# Designing a nanobody against IcaR

IcaR, from Bacillota, is a transcriptional repressor of the biofilm operon icaADBC. The site is a largely helical surface, rich in charged residues, with an adjoining loop.

Target sequence: MRISKDPEVRRREIIDTAMKVFSQNGYEATSMTDIAKEINVVPGLCYRYFKSKQELYNTAVLIYAKECSAPIIEILNKEGLQLQDYLNLIGDKFIETDGKEQYHDFFHKSGNEMLHKQLEVEIIKLILPYVEKLLDNLNKQNVIHIDDIKYTSAFILYGQMPIINDNTLSSKQKREKIIKIMTKLMI

Starting nanobody: EVQLVESGGGLVQAGGFLRLSCELRGSTSSNYGIAWFRQAPGKEREFVAGMGAETIYAEFVKGRFTISRDNAKSTVYLQMSSLKPEDTAIYFCARSKYFSSNVLLDFYAYWGRGTQVTVSS

The structures here are predictions, and each binding outcome is computed from them rather than measured. Numbering is sequential along each chain, not by an antibody scheme. All substitutions are in the nanobody, and each variant is made from and compared with the running best, initially the starting design.

## CDR3 and the target's Asp16 helix

Q: What does Leu104Ile do in CDR3?

A: Predicted affinity rises. Leucine rests on target Asp16, while isoleucine also reaches Glu13 and Lys20, suggesting that its branched shape fits this helix better. Although binder Glu54 loses its salt bridge to target Lys66, the substitution is carried forward.

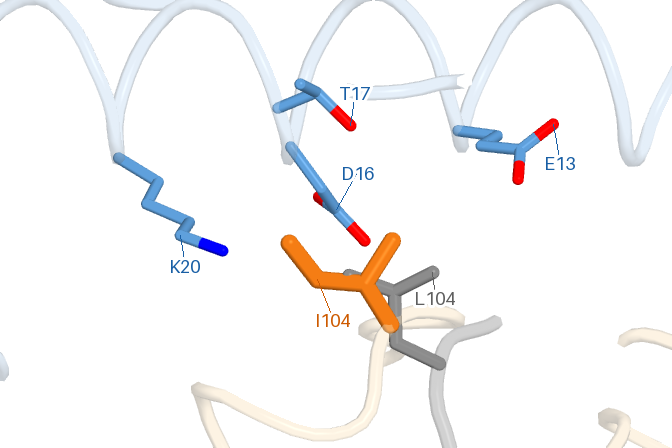
Leu104Ile beside target Glu13, Asp16 and Lys20, with the old side chain gray, the new one orange and target residues blue. Only one of the repeated predictions is pictured each time, with dashes for its possible hydrogen bonds; the text counts only contacts that most of the models share.

Q: How does Asn31Ile + Ile56Leu + Asn102Glu fare, spanning all three CDRs?

A: It ranks far worse, and no reliable pose emerges. Binder Asn31 had lain against target Pro71, Ile56 had grazed Val9 and Arg12, and Asn102 had hydrogen-bonded to Asp16. Glutamate may repel that aspartate, but its effect is not isolated.

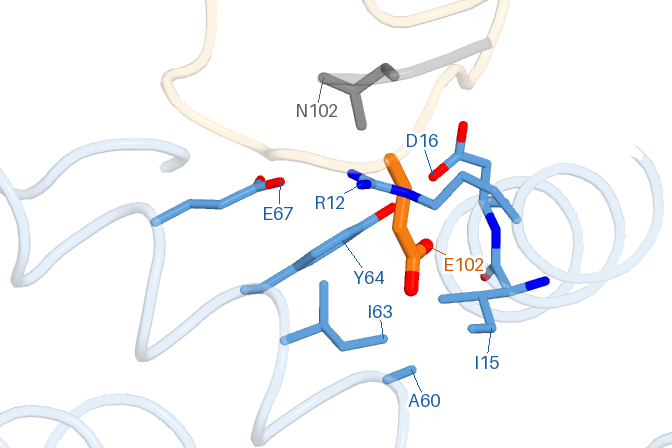
Asn102Glu laid onto the earlier pose, near target Arg12 and Asp16.

Q: What follows from Phe107Met in CDR3?

A: Predicted affinity falls sharply. The phenylalanine ring sat against target Asp16, Tyr64, Tyr103 and Phe106. Methionine gives no dependable pose, so in this background the ring appears to anchor the loop.

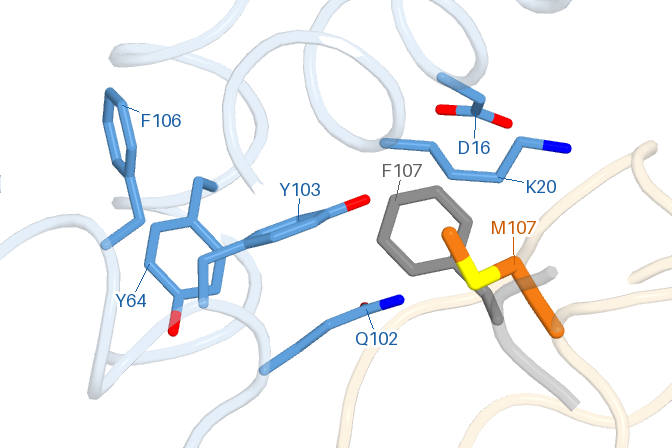
Phe107Met among target Asp16, Tyr64, Tyr103 and Phe106.

Q: What is the effect of Phe99Tyr in CDR3?

A: Predicted binding is greatly reduced. Binder Phe99 covered target Ala70 and Pro71, with a backbone hydrogen bond to Gln102. With tyrosine the placement is uncertain, so the contacts cannot explain the result.

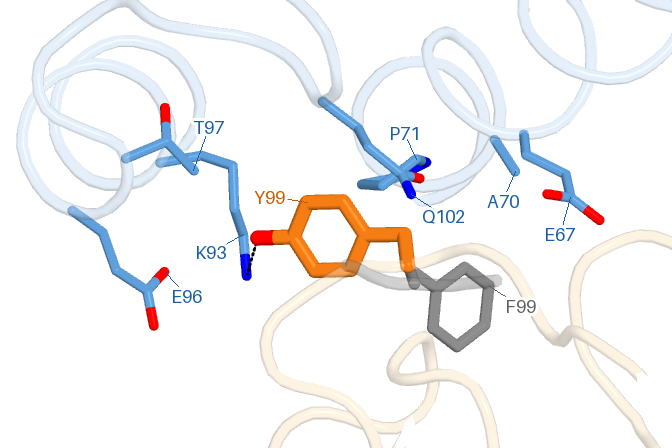
Phe99Tyr near target Ala70, Pro71 and Gln102.

Q: How does Asn102Gly in CDR3 compare?

A: It is predicted to bind worse. Asparagine packed against target Asp16 and hydrogen-bonded to it, whereas glycine only brushes Arg12 and Asp16. That lost bond is a plausible cost here.

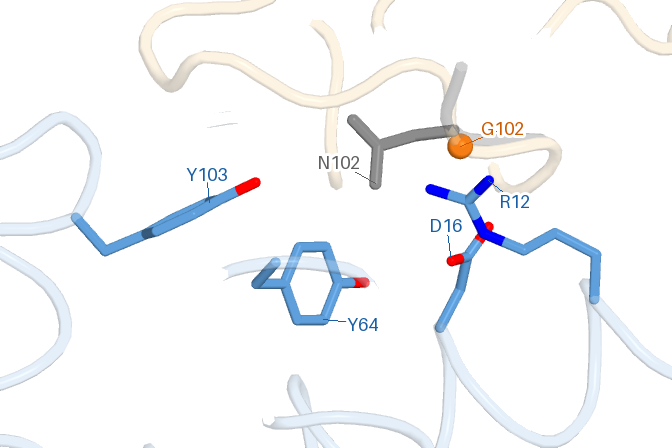
Asn102Gly beside target Arg12 and Asp16.

## The loops around the target's Glu67 and Pro71

Q: What happens with Phe99Tyr + Ser101Met + Asn102Gly + Leu105Met, all in CDR3?

A: Predicted affinity is much higher, and this becomes the running best. The pose shifts. Tyr99 retains phenylalanine's contact with target Pro71, adds Lys93 and Thr97, and hydrogen-bonds to Glu96 and the Lys93 backbone, uniting ring packing with a polar tip. Binder Asn31 gains bonds to target Glu74 and Lys93.

Met101 keeps serine's backbone bonds to target Arg12 and Glu67, Gly102 gives up the Asp16 bond, and position 105 still makes no lasting contact. Phe99Tyr and Asn102Gly each ranked worse alone, so the gain seems to depend on the combination.

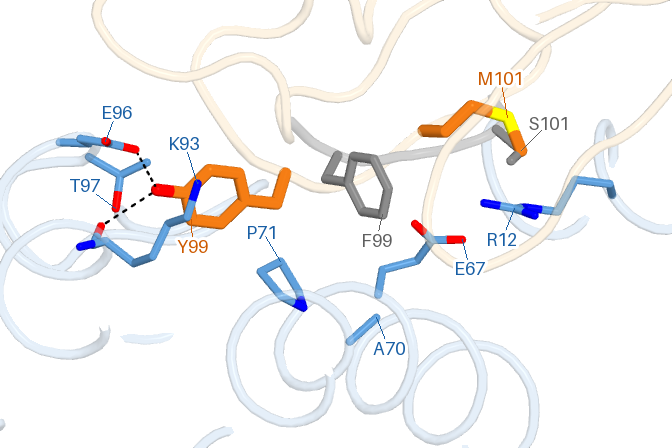
Phe99Tyr and Ser101Met with target Arg12, Glu67, Pro71, Lys93 and Glu96.

Q: What does Gly52Thr do in CDR2?

A: Predicted affinity is lower. Both residues merely skim target Glu67, but neighboring binder Ala53 loses its packing on Lys66 and Glu67 and its backbone bond to Glu67. A side chain at 52 may disturb the loop's shape.

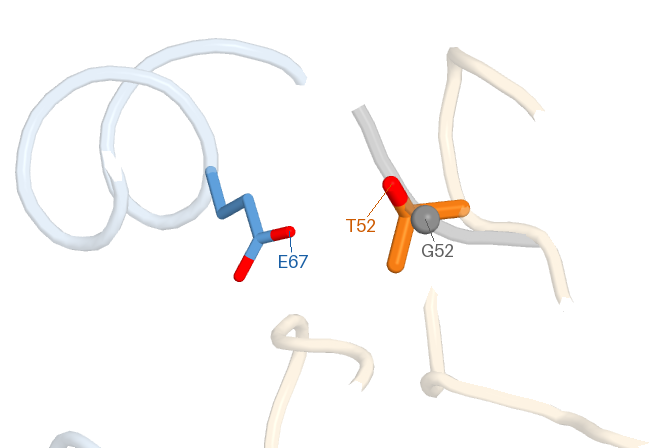
Gly52Thr next to target Glu67.

Q: How does Tyr32His + Tyr98Gln + Gly102Lys, in CDR1 and CDR3, rank?

A: Far worse. His32 settles on target Ala70 and Pro71, where tyrosine had grazed Glu96 and Thr97, and binder Asn31 loses its hold on Pro71, Glu74 and Lys93. Gln98 keeps target Glu101 and Gln102 but drops Thr97 and Lys100. Lys102 reaches target Asp16 yet brings positive charge near Arg12. Any of these could contribute.

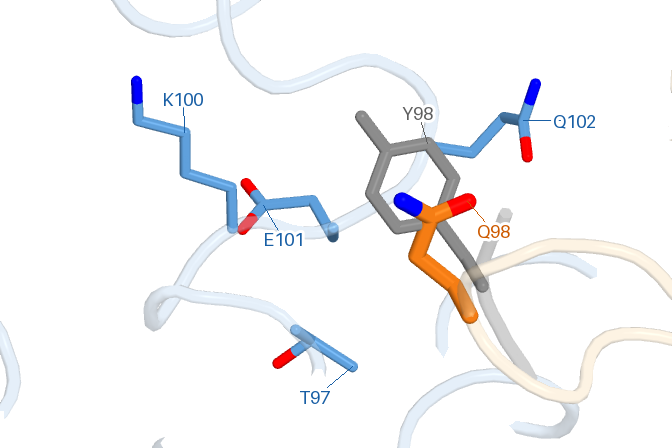
Tyr98Gln beside target Thr97, Lys100, Glu101 and Gln102.

Q: What comes of Ser100Ile in CDR3?

A: Predicted affinity drops steeply, and the model cannot place the binder with confidence. Serine lay against target Glu67, and a branched, nonpolar side chain probably suits that polar spot poorly.

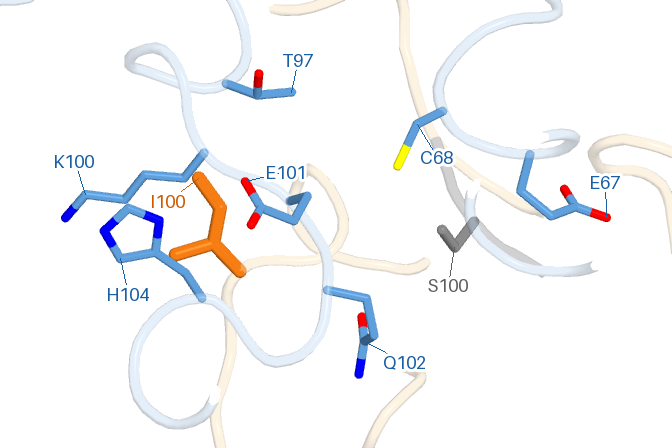
Ser100Ile laid onto the earlier pose, near target Glu67 and Gln102.

## CDR3 between the target's Arg12 and Gln102

Q: What about Ser29Arg + Ser100Lys + Ile104Trp + Phe107Leu, in CDR1 and CDR3?

A: The variant is predicted to bind much worse. In a shifted pose, Lys100 trades target Glu67 for a salt bridge with Asp16, close to the like-charged Arg12. Trp104 bonds to target Thr17 but leaves Lys20. Leu107 only grazes target Gln102, abandoning the aromatic patch, and Arg29 loses serine's light touch on Lys93 and Glu96. The new polar bonds apparently do not repay the losses.

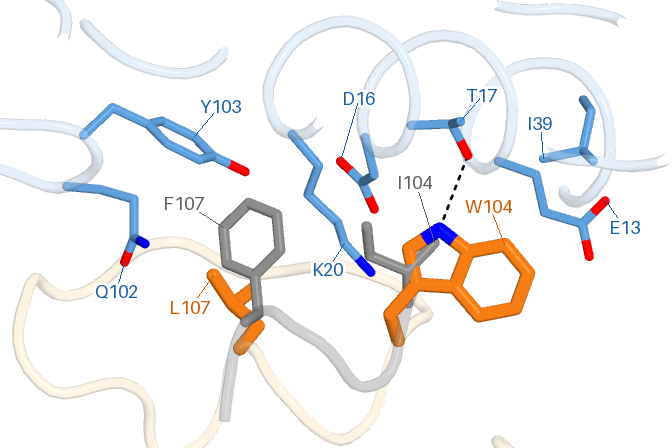
Ile104Trp and Phe107Leu near target Asp16, Thr17, Lys20 and Gln102.

Q: How does Gly52Leu + Lys97Thr + Ser100Arg + Gly102Arg, in CDR2 and CDR3, perform?

A: Predicted binding is severely reduced, with no trustworthy pose. Binder Gly52 and Ser100 had sat by target Glu67, Lys97 by Thr97, and Gly102 by Arg12 and Asp16. Crowding and added positive charge near Arg12 are both possible causes.

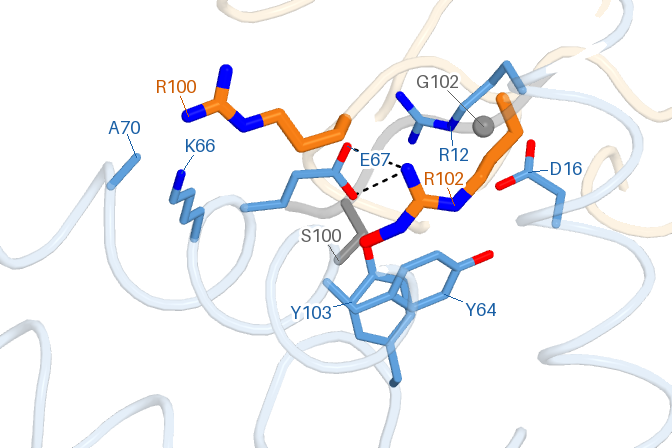
Gly102Arg and Ser100Arg near target Arg12, Asp16 and Glu67.

Q: What results from Glu59Val + Tyr98Glu + Met101Trp, in CDR2 and CDR3?

A: It ranks far worse, and its pose is unresolved. Valine removes a like charge near target Asp6. However, Glu98 swaps a well-packed ring for an acid where target Glu101 lay, and Trp101 adds bulk where the binder backbone bonded to Arg12 and Glu67. Their effects cannot be separated.

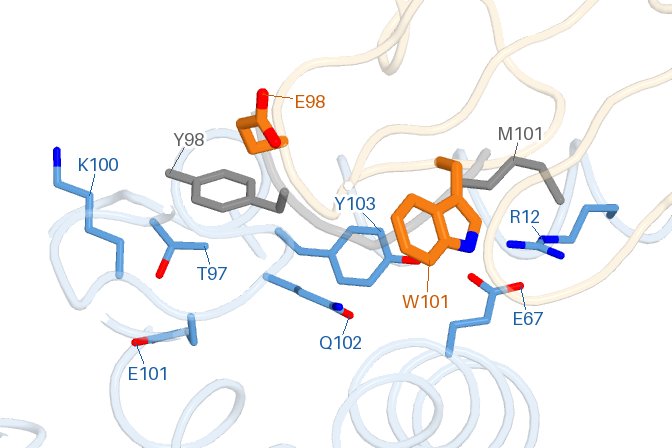
Tyr98Glu and Met101Trp near target Arg12, Glu67 and Glu101.

Q: What does Tyr98Leu do in CDR3?

A: Predicted affinity falls. Leucine keeps target Thr97, Lys100 and Glu101 but misses Gln102. Binder Tyr99 also loses its bond to the target Lys93 backbone, and Phe107 leaves Tyr64. Tyrosine's longer, flat side chain may help seat the whole loop.

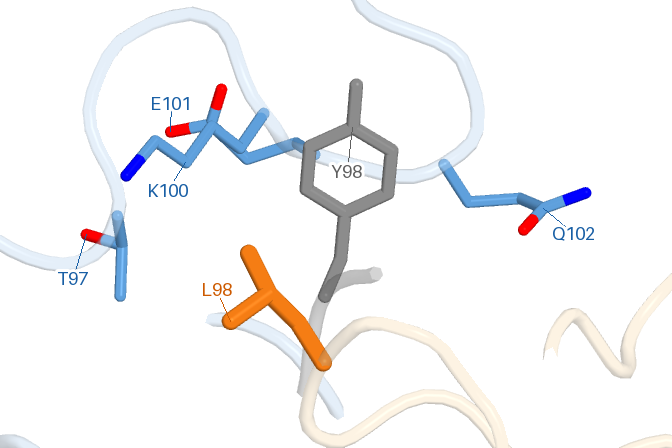
Tyr98Leu against target Thr97, Lys100, Glu101 and Gln102.

## CDR3 by the target's Lys20 and Tyr64

Q: How does Tyr98Ile + Asp106Tyr + Phe107Met, all in CDR3, fare?

A: Predicted affinity is much lower. The pose changes, and Ile98 leaves the target's 97–102 stretch for Tyr64, Tyr103 and Phe106. Tyr106 exchanges the salt bridge with target Lys20 for a hydrogen bond to Ser23, while Met107 keeps Asp16 and Tyr64 but loses Gln102 and Tyr103. CDR3 seems to have slipped from its earlier seat.

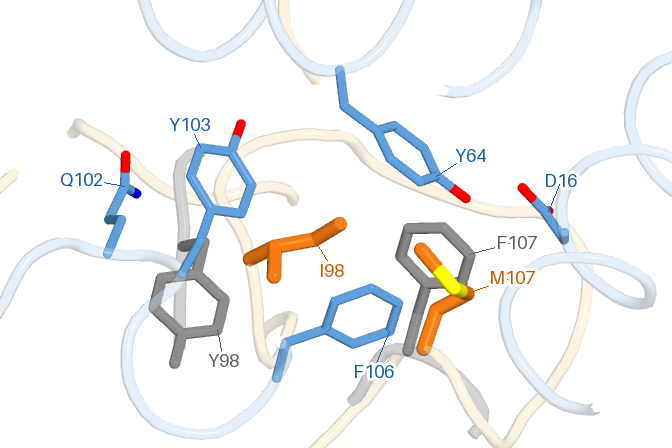
Tyr98Ile and Phe107Met, with the old binder laid onto the new pose, near target Tyr64, Tyr103 and Phe106.

Q: What happens with Ile56Leu + Asp106Asn + Phe107Met, in CDR2 and CDR3?

A: Predicted binding is improved, and all three are carried forward. Leu56 extends isoleucine's contact with target Arg12 to Glu8 and Val9. Asn106 gives up the salt bridge but still lies on target Lys20 and now hydrogen-bonds to Tyr103. Met107 loses target Tyr103 while holding Asp16, Tyr64 and Gln102. Binder Ser100 gains a bond to target Glu67.

No single substitution can take the credit. Phe107Met ranked far worse alone in an earlier background, so its effect evidently depends on its surroundings.

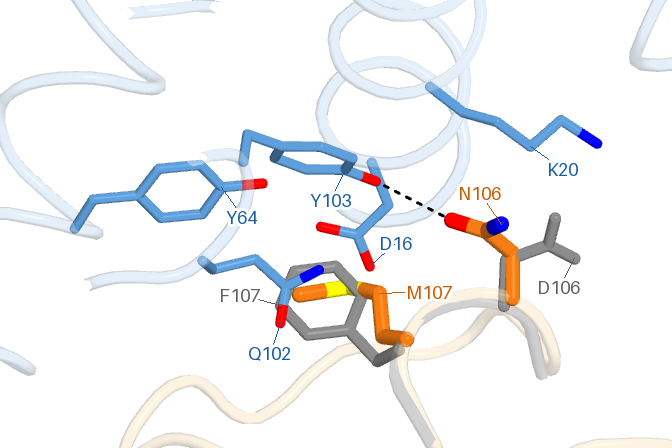
Phe107Met and Asp106Asn with target Asp16, Lys20, Tyr64 and Tyr103.

Q: What is the effect of Met101Arg in CDR3?

A: The variant is predicted to bind far worse. Arginine keeps the backbone bond to target Arg12 and replaces the one to Glu67 with a salt bridge, but its charge sits close to Arg12. Binder Ala53 also comes off target Lys66 and Glu67. Repulsion and lost packing probably outweigh the bridge.

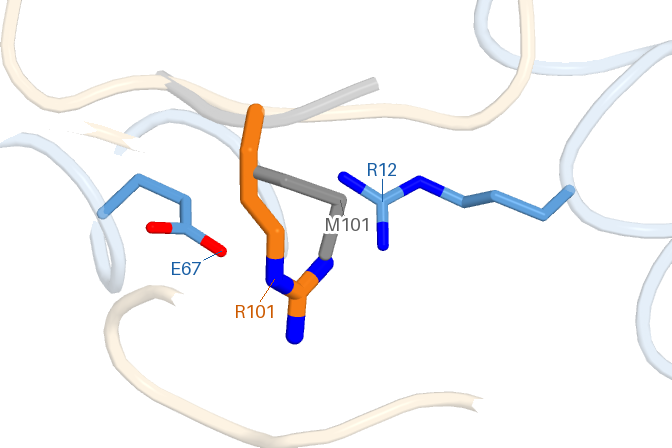
Met101Arg with target Arg12 and Glu67.

## CDR1 and the rim of the site

Q: How does Thr28Asn + Ser30Gly + Tyr98Ser + Tyr99Trp, in CDR1 and CDR3, compare?

A: It ranks worse. Position 28 loses its faint contact with target Glu96, and position 30 its bond to Lys93. Ser98 bonds to the target Gln102 backbone but packs only against Glu101. Trp99 still covers target Pro71 and Thr97 and adds Glu101, yet lacks tyrosine's bonds to Lys93 and Glu96. These losses plausibly add up.

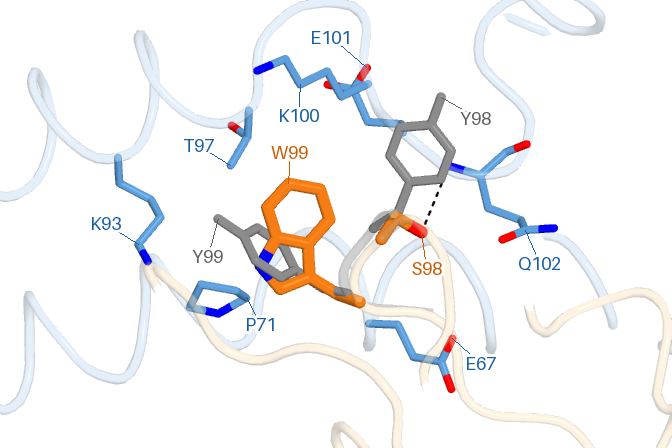
Tyr99Trp and Tyr98Ser near target Pro71, Lys93, Thr97 and Gln102.

Q: What does Asn31Ile + Glu54Ser + Gly102Ser + Ile104Leu do across the three CDRs?

A: Predicted affinity is lower, and the pose moves. Ile31 forfeits asparagine's contacts with target Pro71, Glu74 and Lys93, and Ser54 loses the salt bridge to Lys66. Ser102 gains a bond to target Asp16, while Leu104 touches Asp16 and Lys20 as isoleucine did. The lost polar contacts are likely, though untested individually, as the cause.

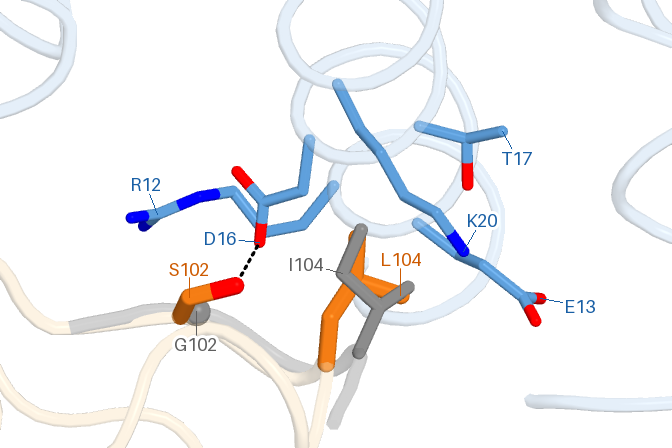
Ile104Leu and Gly102Ser near target Arg12, Asp16 and Lys20.

## What IcaR wants from a binder

The overall best carries Ile56Leu + Phe99Tyr + Ser101Met + Asn102Gly + Leu104Ile + Leu105Met + Asp106Asn + Phe107Met. It ranks far better than the start, with a confidently predicted interface.

Final nanobody: EVQLVESGGGLVQAGGFLRLSCELRGSTSSNYGIAWFRQAPGKEREFVAGMGAETLYAEFVKGRFTISRDNAKSTVYLQMSSLKPEDTAIYFCARSKYYSMGVIMNMYAYWGRGTQVTVSS

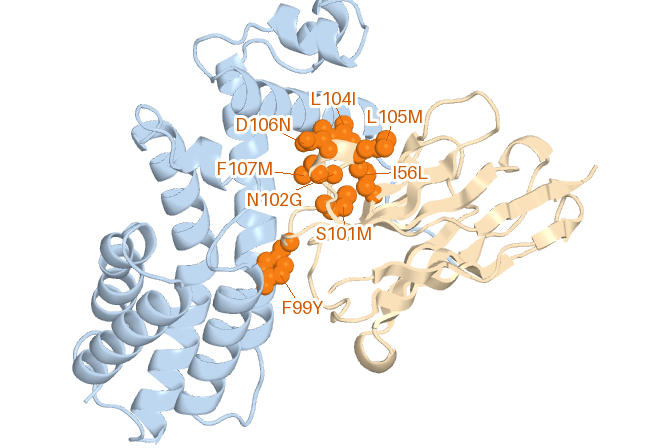
The final complex, with the target pale blue, the binder pale orange and side chains that differ from the start as orange spheres.

The predictions favor an interface carried mainly by CDR3. Binder Tyr98 lies along the target's 97–102 stretch, and Tyr99, in this loop context, combines packing on Pro71 with bonds to Lys93 and Glu96. Small, polar Ser100 and uncharged Met101 suit target Glu67 and Arg12. Nonpolar Val103 and Ile104 cover the target's Asp16 helix, while Asn106 and Met107 work in combination near Lys20, Tyr64 and Tyr103.

Around this core, the favored design keeps hydrogen-bonding Ser30 and Asn31 toward target Lys93 and Glu74, glycine at 52, acidic Glu54 opposite Lys66, and Leu56 against Val9 and Arg12.

The predictions argue against replacing binder Tyr98, adding bulk at 52 or 100, and putting positive charge at 100–102 near target Arg12, even where it gains a salt bridge. Positions 99, 102 and 107 are best judged together with their neighbors, since substitutions that ranked worse alone belong to the best combination.